Editing a nanobody against a bacterial DUF4174 domain-containing protein

Target, the DUF4174 domain-containing protein: MLFKTILVLMVNLISMENINHINDLKWNYRVLVVKNNEEIDLSNKINLFKKEFDERDFIIIYTDGQSSFLNNRTMSNYFTKSVLKKIKNFESSNYLFLIGKDGDLKNSYSSEIQIERIFSDVDKMPMRKFEVLKRIKKKS

Starting nanobody: EVQLVESGGGLVQAGESLRLSCAASGSGLNIVLMGWYRQPPGKQREGVAAINEYDEKTYAESVKGRFAISKANAKNTVYLQMNSLRPEDTAVYYCKVFSNYRFYWGQGTQVTVSS

Predicted starting complex, target first:
């Protein structure tokens, strides 16, 4: 239905403008927070798996410890602080942080992680199993 | 693909000023953040200043009040005005850009501040 597609696009645009805290993403999205420094560029690695992330309702947030970025836009200082608080320890040796739809930090990973491990971790979650069953029921 | 060209580094005496520039070029640029990092001798890289698509600016505490970041409209160029330079500002300065869901870094320009 064309109206349904238009509504989803409008809600997404409004949602991005109205996102002020990482908890605003709860129950709609899983979140992967990606640390950046000058010598470790994970953006290309993550972008190769855009389809797989989208299928699992991921939002990818990049941060350098001062700013954060979502959907190729700079987020507010308040949002950035909420992200940094959620991952607790920006100084850690881990570079990727998995936050479930319930808003809880589920796992963190080094920069050498195979991205497929993140999908494996998500696919073990009860909410993900429910989502997959719901999708199969709709198609049958 | 984004290419970054840095310029403006050099040797100066303490208390003097320098202006760095970094021009971004490439197809399909949608620049979100432009900024500067530096690597002092024997130390890790550190953030210096950044400016986003809303012209909001951030600075490291060590440079607040001395350095000013700005950008040129429509030229995809970021500037760092460095005033009241100190020997501890000696570093390789790197341009950094976030564009189209990716980070890009320049090759760096040397700034040396003698006492």
């Amino acid at each position: 239905m064309l109206f349904k597609t238009i509504l989803v696009l409008m809600v997404n645009l409004i949602s991005m403008e109205n996102i002020n805290h990482i908890n605003d993403l709860k129950w709609n999205y899983r979140v992967l927070v990606v640390k950046n420094n000058e010598e470790i560029d994970l953006s290309n690695k993550i972008n190769l798996f855009k389809k797989e992330f989208d299928e699992r309702d991921f939002i990818i947030i990049y941060t350098d410890g001062q700013s954060s970025f979502l959907n190729n836009r700079t987020m507010s200082n308040y949002f950035t602080k909420s992200v940094l608080k959620k991952i607790k320890n920006f100084e850690s040796s881990n570079y990727l942080f998995l936050i479930g739809k319930d808003g809880d930090l589920k796992n963190s990973y080094s920069s050498e992680i195979q991205i497929e491990r993140i999908f494996s971790d998500v696919d073990k979650m009860p909410m993900r199993k429910f989502e997959v069953l719901k999708r199969i029921k709709k198609k049958s | 693909e984004v290419q970054l060209v840095e310029s403006g580094g050099g040797l100066v005496q303490a208390g003097e000023s320098l202006r760095l520039s970094c021009a971004a070029s490439g197809s399909g640029l949608n620049i979100v953040l432009m900024g500067w990092y530096r690597q002092p001798p024997g130390k890790q890289r550190e953030g210096v200043a950044a400016i986003n698509e809303y012209d909001e600016k951030t600075y490291a505490e060590s440079v607040k009040g001395r350095f000013a970041i700005s950008k040129a409209n429509a030229k995809n160029t970021v500037y760092l005005q460095m005033n009241s330079l100190r020997p501890e500002d000696t570093a390789v300065y790197y341009c950094k850009v976030f564009s189209n869901y990716r980070f890009y870094w320049g090759q760096g320009t040397q700034v040396t501040v003698s006492s």

The site centred on the target's strand residues Tyr62 and Phe69, bordered by polar stretches that included Asn36 to Glu39, Asp64, and Asn72 to Thr74. The nanobody met it mainly through its three binding loops, CDR1, CDR2 and CDR3. Numbering is sequential along each chain and follows no antibody scheme.

All structures and outcomes here were computed, and none was measured. Each round edited the template, meaning the best design so far, and was judged against it.

1. The opening round changed the binder's asparagine 30 to glycine, tyrosine 54 to valine and tyrosine 101 to phenylalanine. Asn30 had hydrogen-bonded through its backbone to target Asn72, and Tyr54 had grazed target Arg73 and Thr74. Tyr101 had rested against target Asn71 and Asn72, its backbone bonding to Asn47 and Asn72. The combination was predicted to impair binding. No reliable pose emerged, and no single edit could be blamed.

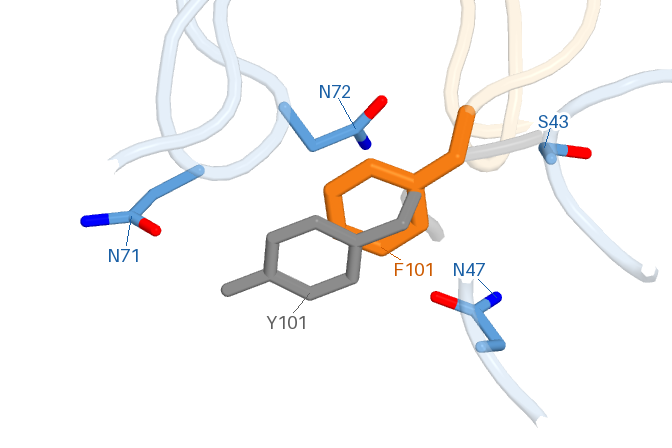
Tyrosine 101 to phenylalanine, with the old side chain gray, the new one orange, and target Ser43, Asn47, Asn71 and Asn72 blue. Only one of the repeated predictions is pictured each time, with dashes for its possible hydrogen bonds; some don't hold up in repeat predictions, and the text doesn't count them.

2. In CDR3, phenylalanine 98 to valine replaced a ring that lay against target Tyr62, Phe69 and Asn72. By the model, this variant was far less likely to bind. It could not be placed with confidence, but valine was probably too short to fill the space beside the target's aromatic rings.

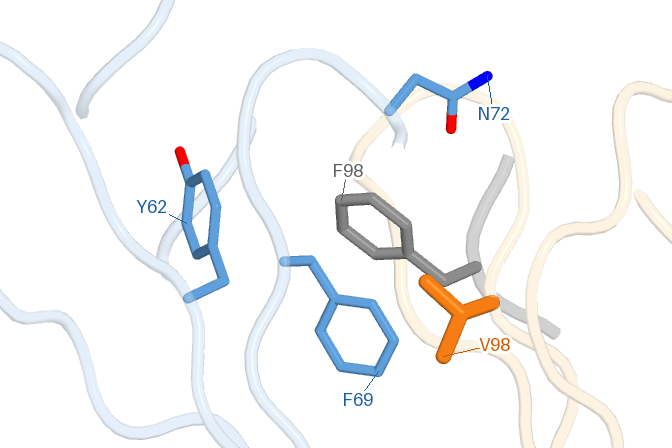
Phenylalanine 98 to valine, beside target Tyr62, Phe69 and Asn72.

3. Valine 32 to tryptophan came with asparagine 100 to arginine and arginine 102 to tyrosine. Val32 in CDR1 had nestled among target Phe69, Asn72, Arg73 and Thr74. In CDR3, the Asn100 backbone had hydrogen-bonded to target Asn72, and Arg102 to target Asn44. These edits were expected to reduce affinity sharply. The binding geometry was uncertain, so crowding by the bulky tryptophan was only one possible cause.

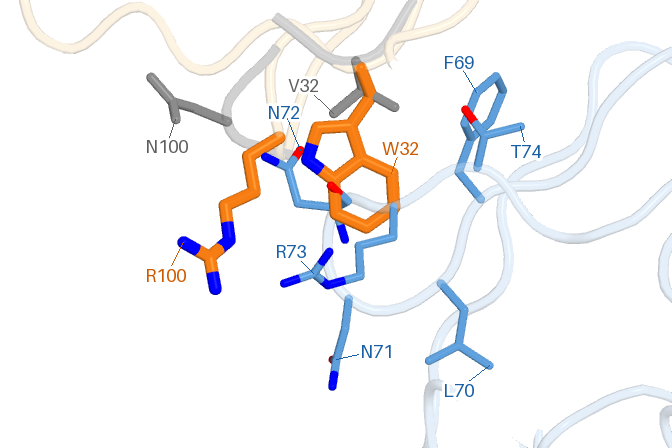
Valine 32 to tryptophan and asparagine 100 to arginine, overlaid on the template's pose near target Phe69 to Thr74.

4. This round changed tyrosine 101 to lysine, arginine 102 to glutamine and phenylalanine 103 to glutamine. Tyr101 had contacted target Asn47, Asn71 and Asn72, Arg102 had reached target Asn44, and Phe103 had leaned on target Asn36, Tyr62 and Phe69. The set was predicted to be strongly deleterious. No dependable complex was found, perhaps because flexible polar chains replaced much of CDR3's aromatic surface.

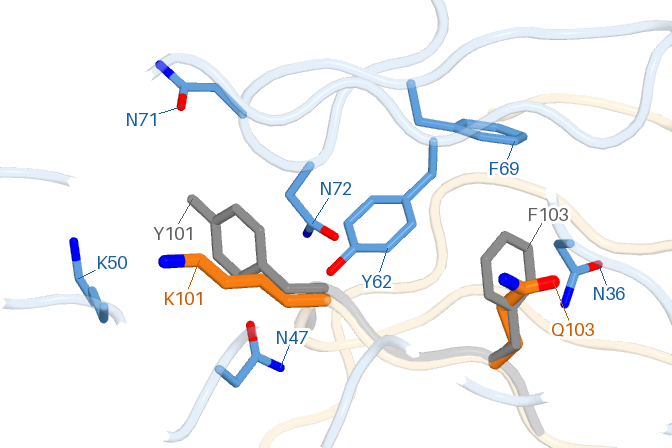
Phenylalanine 103 to glutamine and tyrosine 101 to lysine, overlaid on the template's pose near target Asn36, Asn47, Tyr62, Phe69 and Asn72.

5. Asparagine 52 to serine shortened a CDR2 residue that touched target Thr74. The model rated the variant less likely to bind. Its placement was unclear, leaving no contacts to explain the result.

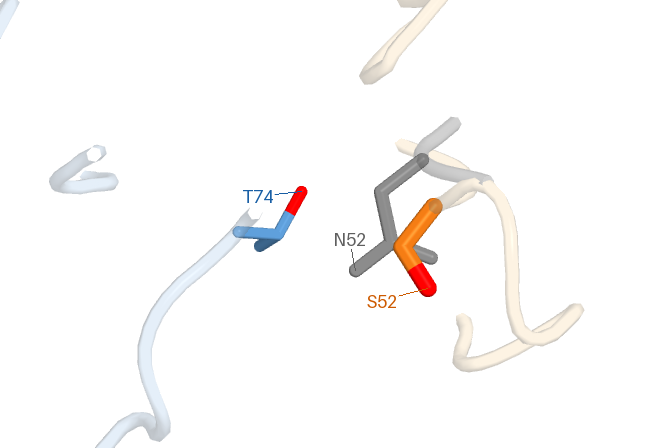
Asparagine 52 to serine, next to target Thr74.

6. Valine 32 to leucine was combined with leucine 33 to serine and tyrosine 54 to aspartate. Val32 and Leu33 had both covered target Phe69, with Val32 also meeting Asn72 to Thr74, a loop that Tyr54 only brushed. Binding was predicted to be severely impaired. The model settled on no clear pose. Serine may have removed useful nonpolar cover from target Phe69, though its effect was not isolated.

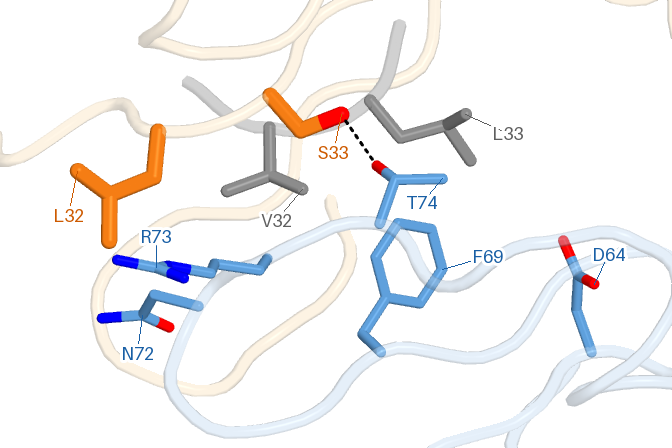
Valine 32 to leucine and leucine 33 to serine, with target Asp64, Phe69 and Asn72 to Thr74.

7. Phenylalanine 98 to isoleucine put a branched aliphatic chain where the ring had met target Tyr62, Phe69 and Asn72. A large reduction in affinity was expected. No trustworthy pose resulted. As with valine, hydrophobicity alone seemed a poor substitute for a broad, flat ring.

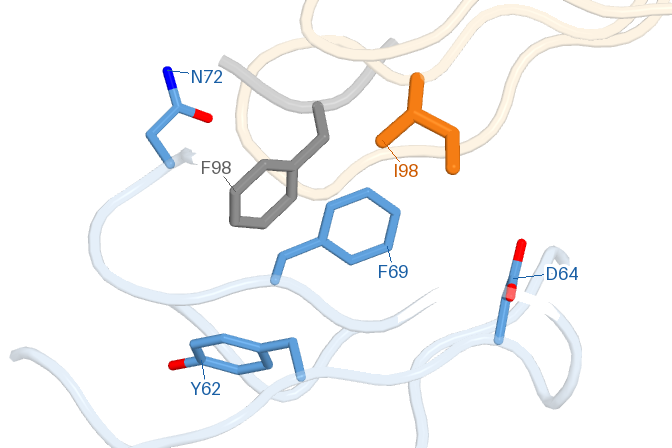
Phenylalanine 98 to isoleucine, among target Tyr62, Asp64, Phe69 and Asn72.

8. Next came tyrosine 54 to alanine, arginine 102 to isoleucine and phenylalanine 103 to tyrosine. Tyr54 had skimmed target Arg73 and Thr74, Arg102 had bonded to target Asn44, and Phe103 had touched target Asn36, Tyr62 and Phe69. The edits were predicted to be roughly neutral, and the template was kept. Ala54 made no lasting contact, while Ile102 lay along target Glu38, Glu39, Ile40 and Ser43. Tyr103 sat against target Asn36, Thr63, Asp64 and Phe69 and hydrogen-bonded to the backbones of Asn37 and Asp64. Losses elsewhere, including the bond from binder Asn100 to target Asn72, may have offset these gains.

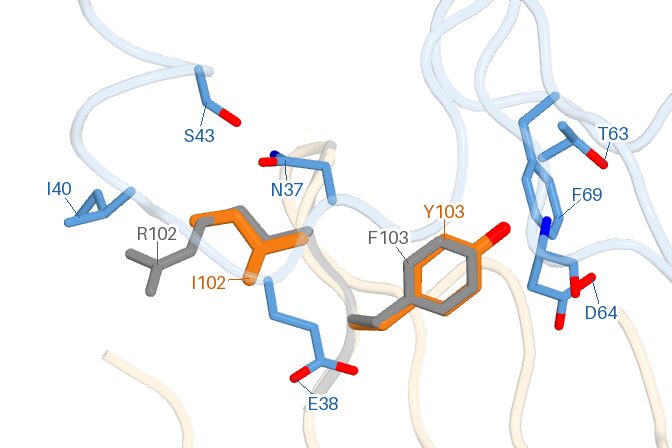
Phenylalanine 103 to tyrosine and arginine 102 to isoleucine, with the old binder overlaid on the new pose near target Asn37, Glu38, Ile40, Asp64 and Phe69.

9. Phenylalanine 98 to leucine again exchanged the ring facing target Tyr62, Phe69 and Asn72. This edit was predicted to be highly deleterious. The complex could not be modelled reliably. Leucine branches at the same carbon as phenylalanine, so the missing ring explained the aliphatic variants more plausibly than branching near the backbone did.

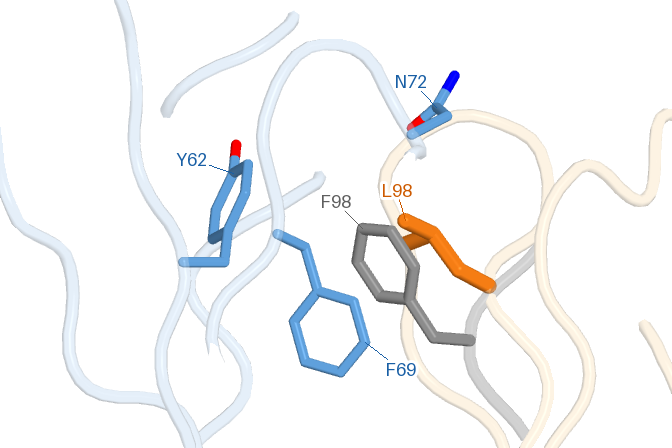
Phenylalanine 98 to leucine, facing target Tyr62, Phe69 and Asn72.

10. The edits were glutamate 53 to glutamine, phenylalanine 98 to tyrosine and tyrosine 101 to histidine. Glu53 in CDR2 had hydrogen-bonded to the backbone and side chain of target Thr74. Phe98 had faced target Tyr62, Phe69 and Asn72, and Tyr101 had met target Asn47, Asn71 and Asn72. The variant was much less likely to bind, by the model. No convincing pose was available. Glutamine may have been a weaker partner for the threonine, or the added hydroxyl at position 98 may have lacked room.

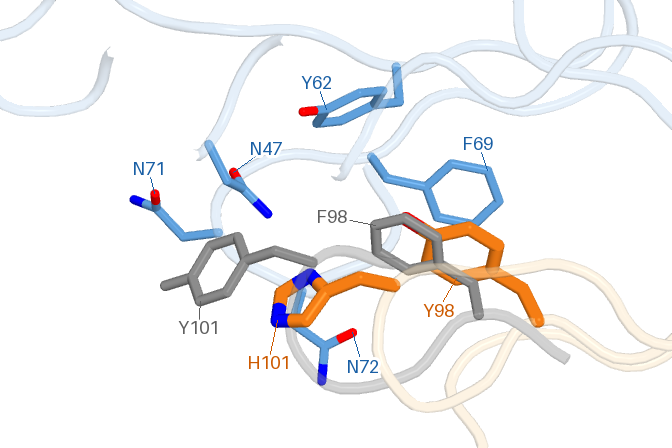
Tyrosine 101 to histidine and phenylalanine 98 to tyrosine, with target Asn47, Tyr62, Phe69, Asn71 and Asn72.

11. Phenylalanine 103 to methionine swapped the ring on target Asn36, Tyr62 and Phe69 for a flexible nonpolar chain. The edit was expected to reduce affinity. Its new contacts could not be established, but a rigid aromatic side chain probably fitted this surface better.

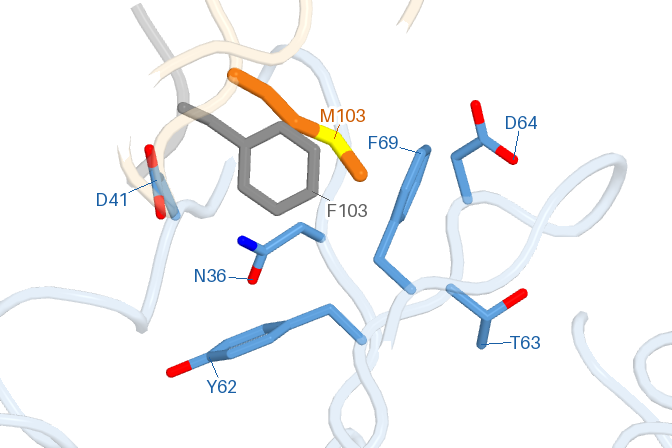
Phenylalanine 103 to methionine, near target Asn36, Tyr62, Thr63, Asp64 and Phe69.

12. Valine 32 to leucine was joined by serine 99 to tyrosine and tyrosine 101 to arginine. Val32 had touched target Phe69 and Asn72 to Thr74, Ser99 had just reached target Asn72, and Tyr101 had contacted target Asn47, Asn71 and Asn72. Together the edits were predicted to improve binding, and all three entered the template. Leu32 kept the valine's partners except Thr74, and Tyr99 found no stable partner. Arg101 lay against target Tyr62 and hydrogen-bonded to Asn47 and, through its own backbone, to Asn37. This shift in CDR3's contacts may have helped, although no edit could be credited alone.

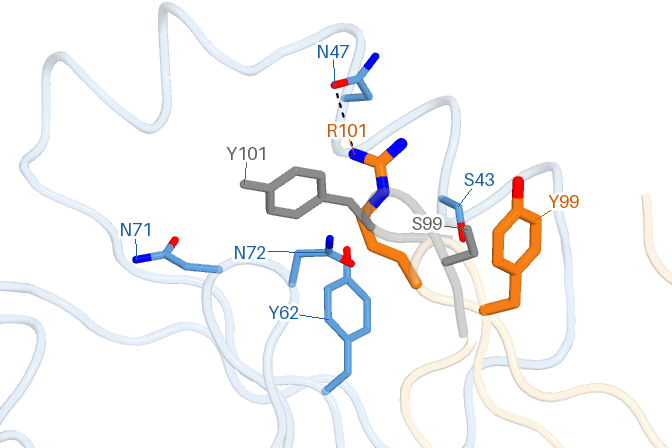
Tyrosine 101 to arginine and serine 99 to tyrosine, with target Ser43, Asn47, Tyr62, Asn71 and Asn72.

13. Arginine 101 to asparagine altered the residue that now contacted target Asn37, Asn47 and Tyr62. It was expected to enhance affinity greatly, and the variant became the template. Asn101 retained the backbone bond to Asn37 and the contact with Tyr62 but gave up the bond to Asn47. The contacts alone did not explain the gain. Possibly a short, neutral side chain was less costly to immobilize and partly bury than a long, charged one.

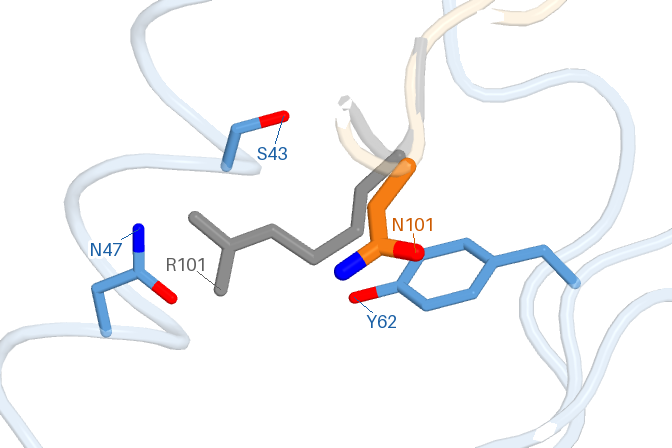
Arginine 101 to asparagine, beside target Ser43, Asn47 and Tyr62.

14. This round combined leucine 32 to asparagine, asparagine 52 to serine and asparagine 101 to aspartate. Leu32 had rested on target Phe69, Asn72 and Arg73, Asn52 had grazed target Thr74, and Asn101 had engaged target Asn37 and Tyr62. The model predicted greatly impaired binding. Asn32 traded the leucine's packing for a hydrogen bond to the target's Asn72 backbone, and Ser52 touched Thr74. Asp101 kept its predecessor's contacts and added a bond from its backbone to target Ser43. The new bonds may have been outweighed by lost nonpolar packing or by a negative charge near the target's acidic loop.

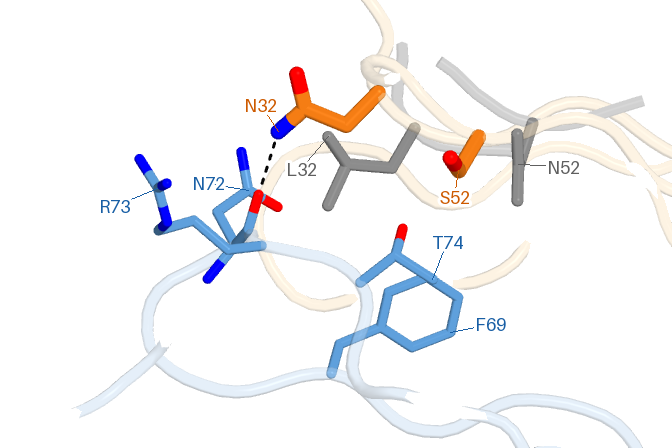
Leucine 32 to asparagine and asparagine 52 to serine, with target Phe69 and Asn72 to Thr74.

15. Asparagine 101 to phenylalanine replaced a residue that touched target Tyr62 and bonded through its backbone to target Asn37. By the model, binding became far less likely. Phe101 still met Tyr62, but both it and binder Phe103 lost their backbone bonds to Asn37. Binder Arg102 left target Glu38 and Ile40 for a salt bridge with Asp41. The large ring probably disturbed the way CDR3 lay along this target loop.

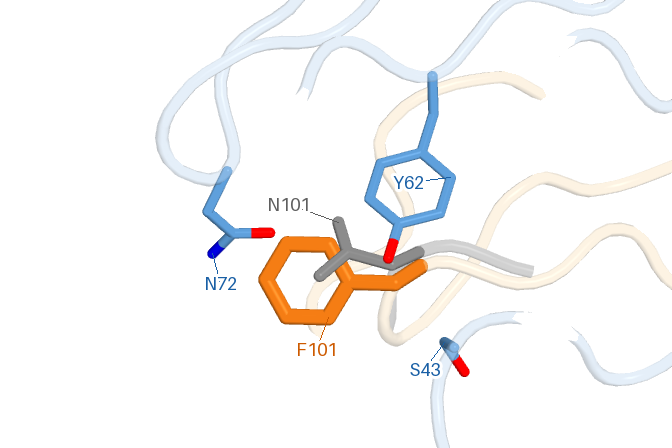
Asparagine 101 to phenylalanine, near target Ser43, Tyr62 and Asn72.

16. Glutamate 53 to tyrosine accompanied tyrosine 54 to histidine and phenylalanine 98 to tyrosine. Glu53 had hydrogen-bonded to target Thr74, which Tyr54 also touched, and Phe98 had lain on target Tyr62 and Phe69. Affinity was expected to fall steeply. No credible pose emerged. As in round 10, Glu53 and Phe98 were replaced together, so their contributions could not be separated.

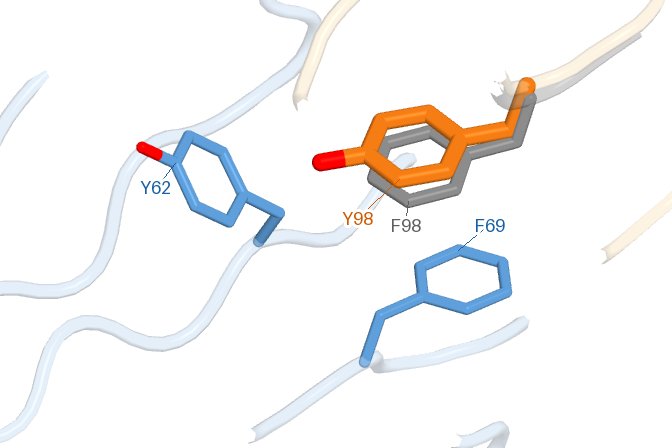
Phenylalanine 98 to tyrosine, overlaid on the template's pose beside target Tyr62 and Phe69.

17. Leucine 32 to serine placed a small polar residue where leucine had covered target Phe69, Asn72 and Arg73. The edit was predicted to be deleterious. Ser32 still touched Phe69 and formed hydrogen bonds with the target's Asn72 backbone and, through its own backbone, with Thr74. These apparently did not repay the loss of leucine's broader packing, perhaps because such bonds largely replace ones made with water.

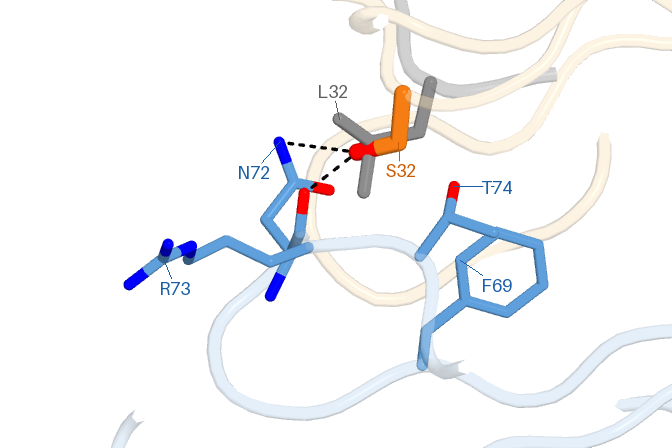
Leucine 32 to serine, among target Phe69, Asn72, Arg73 and Thr74.

18. Leucine 33 to phenylalanine came with tyrosine 54 to aspartate and lysine 57 to glutamate. Leu33 had contacted target Phe69 and Tyr54 target Thr74, while Lys57 had no persistent partner. The set was predicted to impair binding severely. Phe33 reached target Ser67 and Phe69, Asp54 only brushed target Arg73, and Glu57 remained unengaged. Binder Leu32 lost its hold on target Phe69 and Arg73, suggesting that the new ring displaced its neighbour, though the added negative charge could also have mattered.

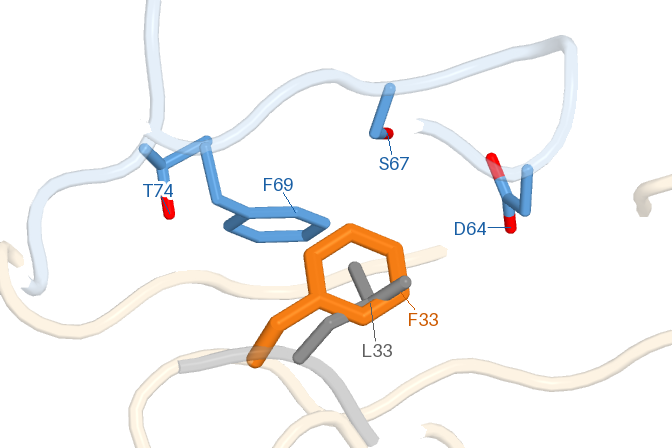
Leucine 33 to phenylalanine, with target Asp64, Ser67, Phe69 and Thr74.

The best design overall came from round 13 and was far more likely to bind than the starting nanobody, by the model. Its net edits were valine 32 to leucine, serine 99 to tyrosine and tyrosine 101 to asparagine.

Final nanobody: EVQLVESGGGLVQAGESLRLSCAASGSGLNILLMGWYRQPPGKQREGVAAINEYDEKTYAESVKGRFAISKANAKNTVYLQMNSLRPEDTAVYYCKVFYNNRFYWGQGTQVTVSS

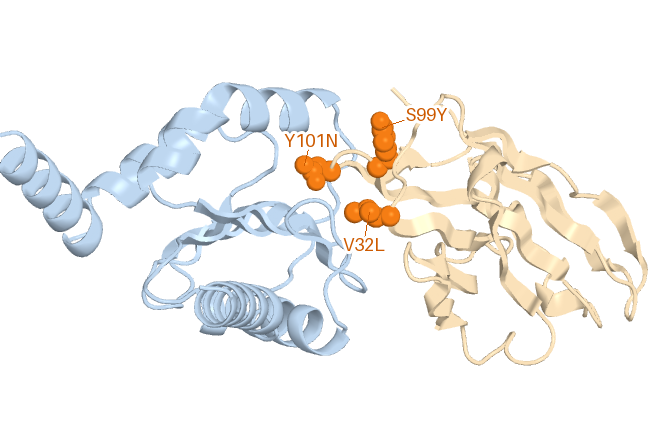
The whole final complex, with the target pale blue, the binder pale orange, and side chains that differ from the start as orange spheres.

For this target, the predictions favored a close nonpolar fit over Tyr62 and Phe69. Binder position 98 called for phenylalanine, since valine, isoleucine and leucine each carried a large predicted penalty. Position 103 also suited an aromatic ring, with tyrosine tolerated in one combination. Leucines at 32 and 33 completed the cover of target Phe69, although the benefit of Leu32 over valine was never isolated, nor was that of Tyr99.

Around this core, the favored design had a compact, neutral asparagine at 101, with the backbones of residues 101 and 103 bonded to target Asn37. It also kept binder Glu53 on target Thr74, binder Lys96 in a salt bridge with target Asp64, and binder Arg102 and Trp105 against target Glu38, though none of these was edited alone. The predictions argued against removing the rings at 98 or 103, placing phenylalanine at 101, shortening Asn52 to serine, or trading the packing at 32 for extra hydrogen bonds.